Designing a nanobody against a Campylobacter thiamin biosynthesis protein

A phenylalanine near the glycine-rich tail of our target, a thiamin biosynthesis protein from Campylobacter, touches all three binding loops (CDRs) of the starting nanobody. Every structure and change in binding described here is a computed prediction, unconfirmed by measurement.

Target: MINISVNSNIVSVKENTNLRYWLEQNGYKMDFIAVEIGGEIVKKQDWDSFLLRDGLSIEIVEFVGGG

Starting nanobody: EVQLAESGGGLVEPGGSLRLSCAASGRTSSIIIMGWGRQAPGKQRELVATILSDDDIEYVDSVKGRFTISRDNAKNTVYLQMNSLKPEDTAVYYCNAIQRIGKGKYEVSWGQGTQVTVSS

The predicted pose of the binder on its target:
């Protein structure tokens, strides 16, 4: 198990988990969403190959359209 | 702060085309996402199209293949080319932007909107 920060909340994640799998398992909608690490967007095409690492800080930005 | 100014709306017949423009001004260097939403009479506002700072683009299913979002970075302007318009596309179209205002902190801005009416 490793620990990462997601929107400033510490979560435990199994080793060798990729970003797309984690997002799906945690109920994130894949549409109208962006992931930033270190002030840089991680492209959606890279989510399957992006392995989560201990101590990583992830910001998830969900776009909302209406009230 | 970012100010957004939409233009290009109007009345068009079914099957017609319109091109919307949204010019951003102010602190535009912190914008990470720009896009369009729309609100039809009696309905909640919905996202239509977004373009991220890395040029990733996303559309709502109902407009795929008909609408195209694009950006001119030199002008801080985003466009929405709307082709094959249907009466169902009638709505006020709003430009939006999401800017990073601090580490892990984001702010959403919306424009005042431009009316698009598709009617015989």
């Amino acid at each position: 198990m490793i620990n990462i920060s997601v929107n400033s909340n510490i979560v435990s994640v199994k080793e060798n988990t990729n970003l797309r799998y984690w997002l799906e398992q945690n109920g994130y909608k894949m549409d109208f969403i962006a992931v930033e690490i270190g002030g840089e967007i991680v492209k959606k095409q890279d989510w399957d190959s992006f392995l989560l690492r201990d101590g990583l800080s992830i910001e998830i930005v969900e776009f909302v359209g209406g009230g | 702060e970012v100010q957004l100014a939409e233009s290009g709306g109007g009345l068009v017949e079914p099957g017609g085309s319109l091109r919307l423009s949204c010019a951003a001004s102010g602190r535009t260097s912190s914008i990470i996402i720009m896009g369009w939403g729309r609100q039809a009479p009696g309905k909640q506002r919905e996202l239509v199209a977004t373009i991220l700072s890395d040029d990733d683009i996303e559309y709502v299913d109902s407009v795929k293949g008909r609408f195209t979002i694009s950006r001119d970075n030199a002008k801080n302007t985003v466009y929405l080319q709307m082709n094959s318009l249907k009466p169902e596309d009638t709505a006020v179209y709003y430009c939006n932007a999401i800017q990073r205002i601090g580490k892990g902190k984001y702010e959403v801005s919306w424009g005042q909107g431009t009316q698009v009416t598709v009617s015989s």

That phenylalanine is Phe63, numbering each chain sequentially rather than by an antibody scheme. Every trial mutates the binder and is compared with the reference, the best design so far.

In CDR1, Ile33 rests against the target's Phe63. Does shrinking it with I33A damage binding? It doesn't; predicted binding improves, and this becomes the reference. Alanine still reaches Phe63, so a small side chain seems sufficient, though the contacts don't explain the gain.

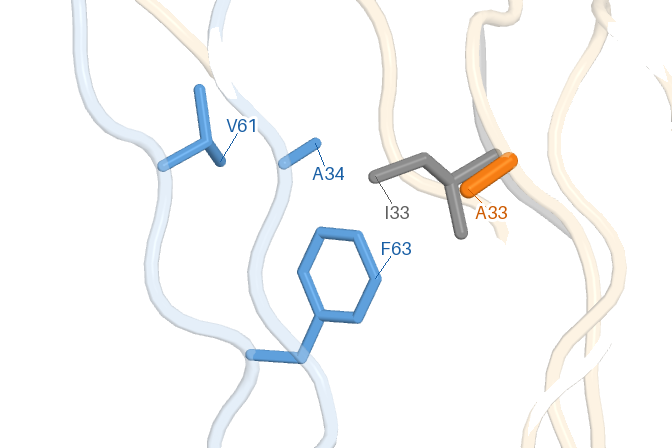
I33A beside target Ala34, Val61 and Phe63, with the old side chain gray, the new one orange and target residues blue. The close-ups each come from a single predicted structure, whose polar contacts are dashed; some don't hold up in repeat predictions, and the text doesn't count them.

In CDR2, Thr50 touches the target's Phe32 and Phe63, and Leu52 its Ala34, Ile41 and Phe63. Do T50M and L52T make the binder stick better? No, predicted binding worsens, and the reference stands. Met50 keeps both rings, but Thr52 reaches only Ile41, so lost hydrophobic contact may be the cost in this setting.

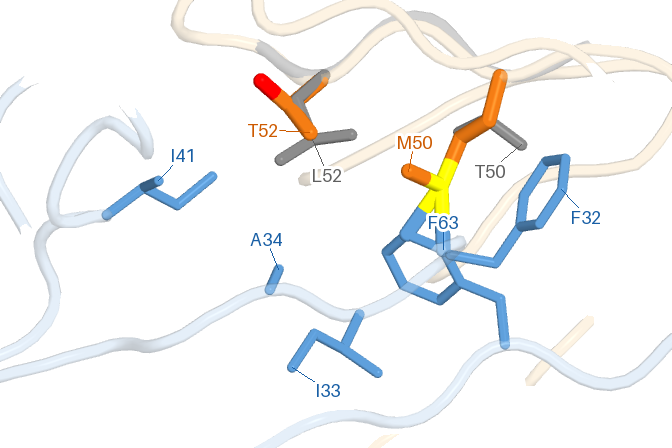
T50M and L52T with target Phe32, Ala34, Ile41 and Phe63.

Tyr106 in CDR3 hydrogen-bonds to the target's Glu36 and lies against its Glu36, Glu59 and Val61. Is Y106I a gain, a loss or neutral? A predicted loss, so it is dropped. Isoleucine retains only Val61, probably because it lacks tyrosine's reach and hydroxyl.

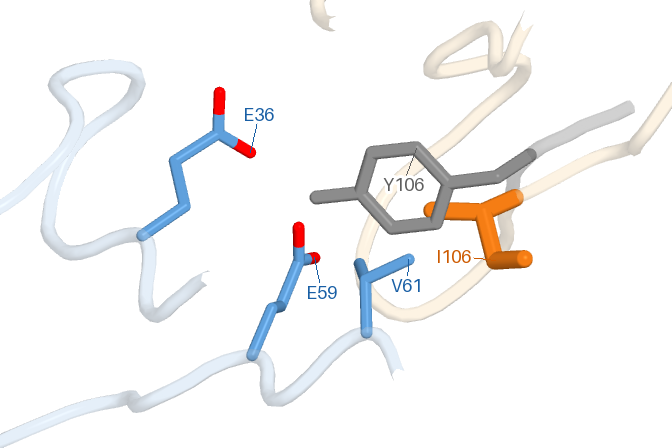
Y106I with target Glu36, Glu59 and Val61.

Asp54 in CDR2 touches the target's Ile41 and Lys43, and its backbone hydrogen-bonds to that lysine. Does D54V damage binding? It does; predicted binding suffers, and the reference stays. Val54 finds no lasting contact and the binder's Ala33 leaves target Phe63, suggesting a shifted pose.

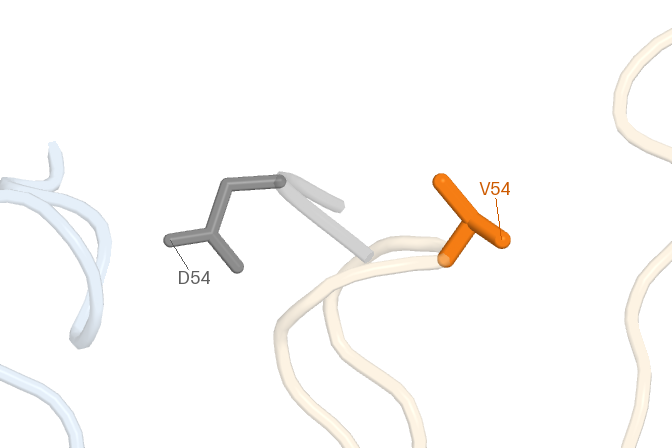
D54V, with the old binder laid onto the new pose and no target residue near enough to draw.

Return to the binder's Tyr106, spanning target Glu36, Glu59 and Val61. Would the polar replacement Y106N stick better? No, modelled binding is weaker, and tyrosine stays. Asparagine touches only Val61 and appears too short to bond to Glu36.

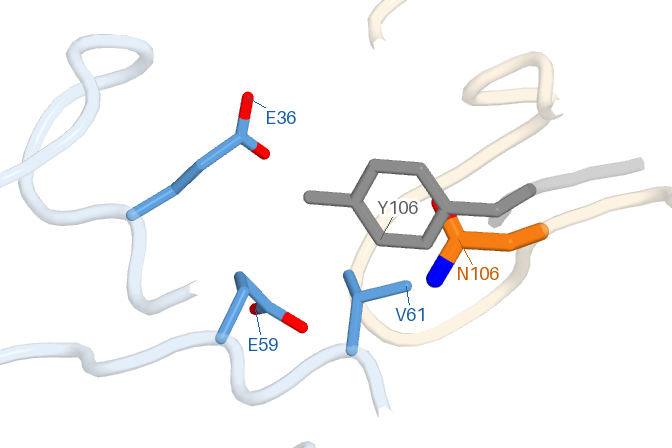
Y106N with target Glu36, Glu59 and Val61.

The binder's Leu52 and Asp54 together cover target Ala34, Ile41, Lys43 and Phe63, while Val108 in CDR3 has no stable partner. How would you label L52T, D54V and V108Q combined? A large predicted gain, and all three enter the reference. Thr52 touches Phe63, while Val54 meets Ile41 and Lys43 and keeps the backbone bond. Gln108 lies against target Val64 and hydrogen-bonds to its backbone. That anchor may explain why mutations from earlier losing trials now fit, but none is isolated here.

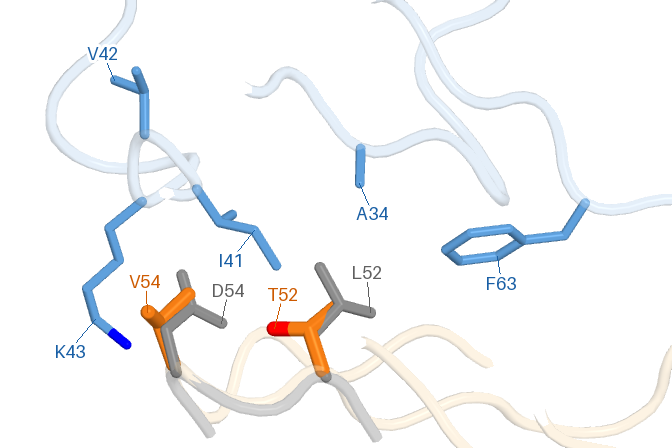
D54V and L52T with target Ile41, Lys43 and Phe63.

The binder's Val54 now lies against target Ile41 and Lys43, its Asp55 has no lasting contact, and Arg100 in CDR3 forms a salt bridge with target Glu36. Do V54P, D55E and R100E damage binding? They do; predicted binding suffers greatly, and the reference is unchanged. The variant cannot be placed reliably on the target, so its contacts are unknown. Glu100 might repel Glu36, and proline, which is rigid and lacks a backbone NH, might disturb the bond to Lys43.

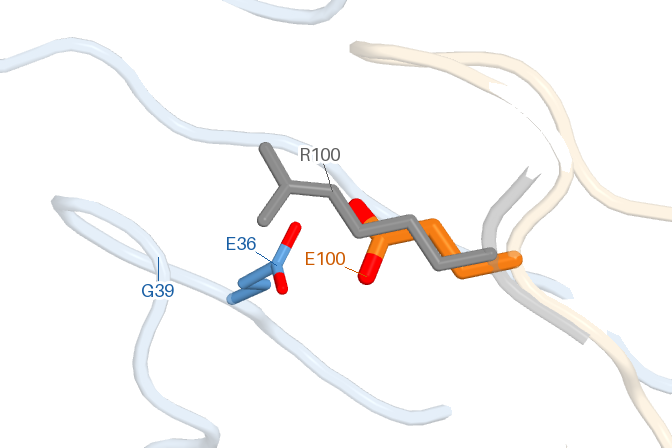
R100E with target Glu36 and Gly39.

Glu58 in CDR2 forms a salt bridge with target Lys44 and bonds to the backbone of target Phe32, but sits near the like-charged target Asp31. The binder's Thr50 touches target Phe32 and Phe63, and Ile98 in CDR3 touches Phe63. Do T50M, E58G and I98V tighten the grip? Yes, predicted binding improves, and all are kept. Met50 and Val98 retain their partners, while Gly58 only grazes Asp31 and Phe32, which the binder's Tyr59 and Val60 now engage. Better packing may outweigh the lost bonds.

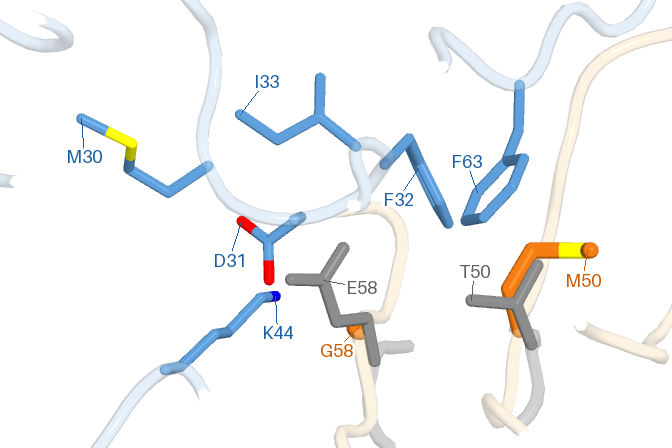
E58G and T50M with target Asp31, Phe32, Lys44 and Phe63.

The binder's Gly58 now just brushes target Asp31 and Phe32, as Gly104 in CDR3 does target Glu59. Would you call G58D and G104T a gain, a loss or neutral? A predicted gain, and both join the reference. Asp58 restores the bridge to target Lys44 and the bond to Phe32's backbone, despite nearby Asp31, and Thr104 settles against Glu59. Either or both could be responsible.

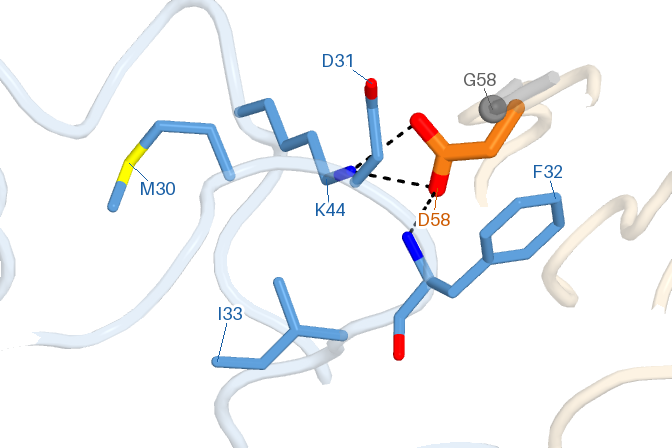
G58D with target Asp31, Phe32 and Lys44.

Asp56 in CDR2 pairs with target Lys43 and bonds to the backbone of target Lys44, while the binder's Met50 and Val98 flank target Phe63. Do M50Y, D56Q and V98E damage binding? They do; predicted binding drops sharply, so none is kept. Gln56 gives up the salt bridge and bonds to the backbone of target Ile33 instead. Tyr50 meets target Phe32 and Phe63, and Glu98 puts a charge against the target's nonpolar Val61 and Phe63, which is plausibly costly.

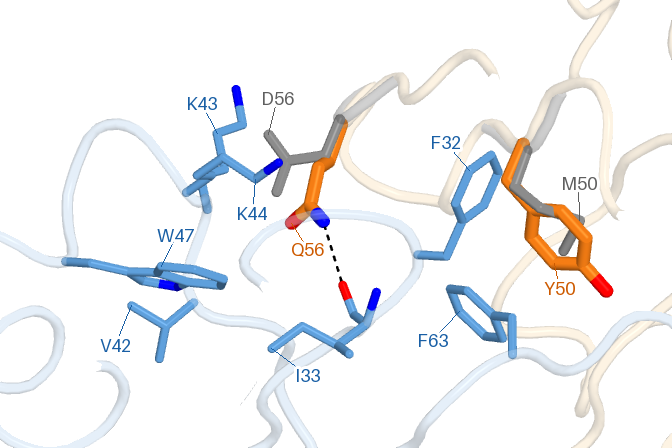
D56Q and M50Y with target Phe32, Ile33, Lys43, Lys44 and Phe63.

The binder's Val54 touches target Ile41 and Lys43, its Asp58 pairs with target Lys44, and its Val98 meets target Phe63. Do V54N, D58G and V98I make it stick better? No, predicted binding is far worse, and the reference holds. Asn54 bonds to Ile41's backbone and Ile98 adds target Val61, but Gly58 loses the bridge and framework Arg45 releases target Gly65. Glycine at 58 was tolerated earlier, so context probably matters.

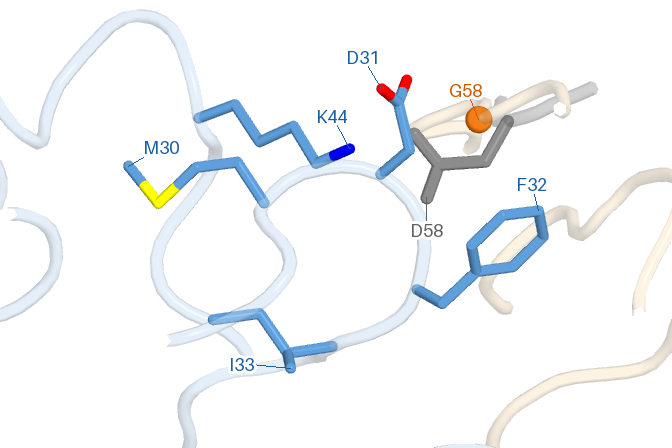
D58G with target Asp31, Phe32 and Lys44.

In the binder, Asp55 skims target Lys43, Asp56 holds target Lys43 and Lys44, and Tyr106 bonds to target Glu36. Are D55I, D56G and Y106V a gain, a loss or neutral? A large predicted loss, and they are discarded. Ile55 finds target Ala34 and Ile41, but Gly56 loses its hold and Val106 keeps only target Val61. The new hydrophobic contact apparently cannot replace two polar anchors.

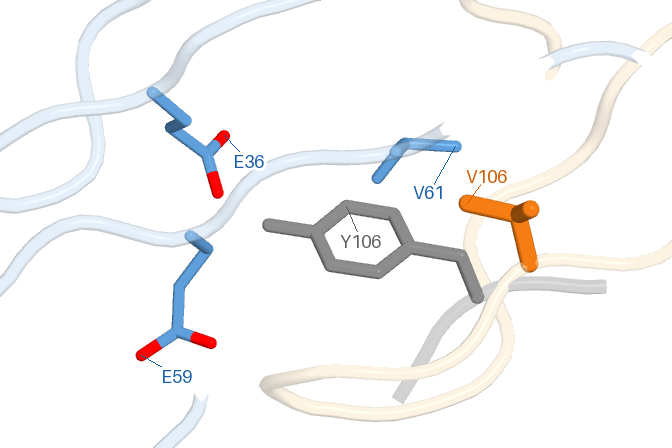
Y106V with target Glu36, Glu59 and Val61.

Ser53 in CDR2 scarcely reaches target Ile41, the binder's Asp56 pairs with target Lys43, and its Gln108 bonds to target Val64. Do S53I, D56Q and Q108I damage binding? They do; modelled binding suffers badly, leaving the reference unchanged. Ile53 adds little, Gln56 again forfeits the bridge, and the Ile108 side chain cannot hydrogen-bond. The polar losses are the likely cause.

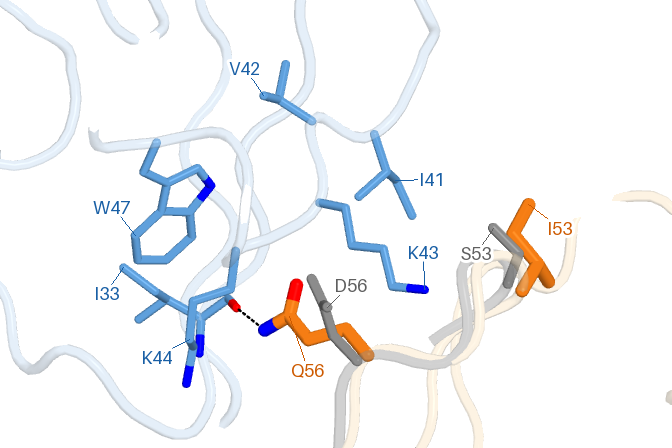
D56Q and S53I with target Ile33, Ile41, Lys43 and Lys44.

The binder's Ala33, Thr104 and Gln108 contact target Phe63, Glu59 and Val64, respectively. In your view, do A33W, T104R and Q108I strengthen binding? No, computed binding falls steeply, and all are dropped. Trp33 spreads over target Phe32, Ile33, Ala34 and Phe63, and Arg104 pairs with Glu59 and bonds to target Ser8. Yet the Val64 bond disappears and the binder's Met50 leaves Phe63, perhaps crowded out by tryptophan.

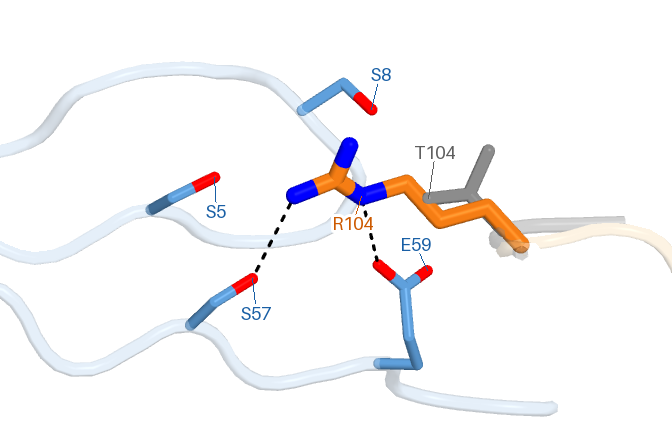
T104R with target Ser8 and Glu59.

The binder's Thr52 lies against target Ile41 and Phe63, while its Asp55 grazes target Lys43. How would you label T52V and D55S together? A large predicted loss, and neither is kept. Val52 retains its partners and Ser55 stays peripheral, but the binder's Val54 loses its packing against Ile41 and Lys43. The loop may have shifted, though the contacts hardly explain so large a drop.

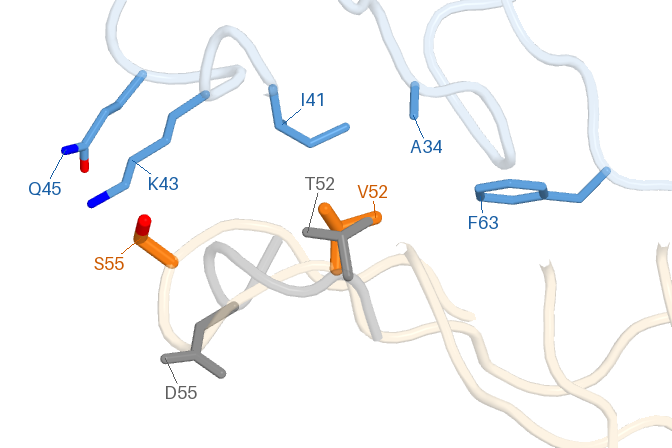
T52V and D55S with target Ile41, Lys43, Gln45 and Phe63.

The binder's Tyr106 still spans target Glu36, Glu59 and Val61. Does Y106L damage binding? It does; predicted binding weakens, so tyrosine remains. Like the other replacements, leucine keeps only Val61, suggesting that hydrophobic bulk alone is not enough.

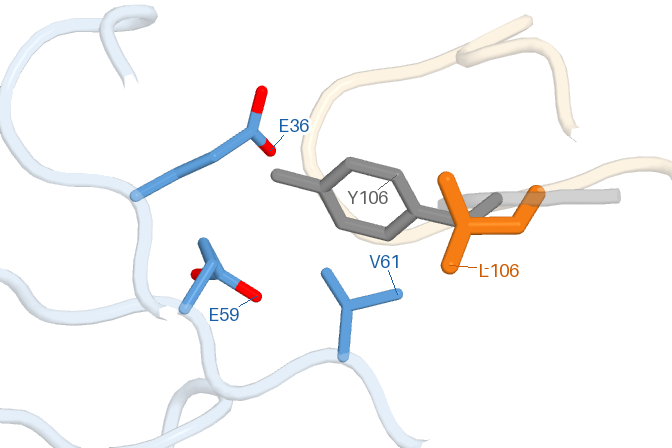
Y106L with target Glu36, Glu59 and Val61.

The best design carries I33A, T50M, L52T, D54V, E58D, I98V, G104T and V108Q, and is predicted to bind far better than the start.

Final nanobody: EVQLAESGGGLVEPGGSLRLSCAASGRTSSIIAMGWGRQAPGKQRELVAMITSVDDIDYVDSVKGRFTISRDNAKNTVYLQMNSLKPEDTAVYYCNAVQRIGKTKYEQSWGQGTQVTVSS

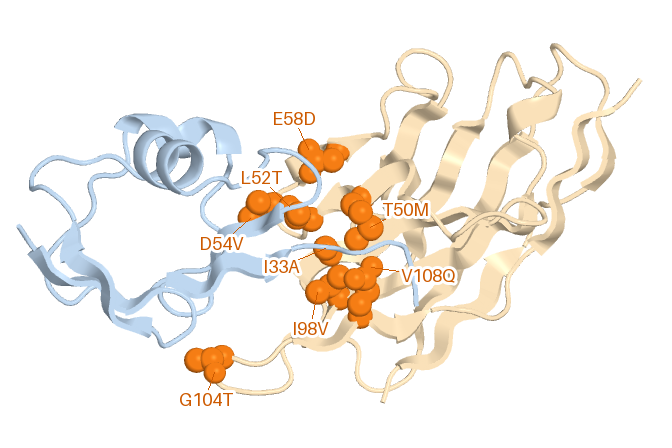
The final complex, with the target pale blue, the binder pale orange and changed side chains as orange spheres.

What does this target want? The predictions favor uncharged packing around its Phe32, Ile41 and Phe63, supplied by the binder's Ala33, Leu47, Met50, Thr52, Val54 and Val98. Around that patch they favor polar anchors: aspartates at binder positions 56 and 58 for target Lys43 and Lys44, arginine at 100 and tyrosine at 106 for target Glu36, and glutamine at 108 with framework Arg45 for the backbone of the target's tail.

The case for Tyr106 is the clearest, since every single replacement tried weakens predicted binding. Combined mutations suggest also avoiding an acid at binder position 98 or 100, large aromatics at 33 or 50, and the loss of Asp56 or Gln108. Judge CDR2 mutations in context, because the same one can appear in both a predicted loss and a predicted gain.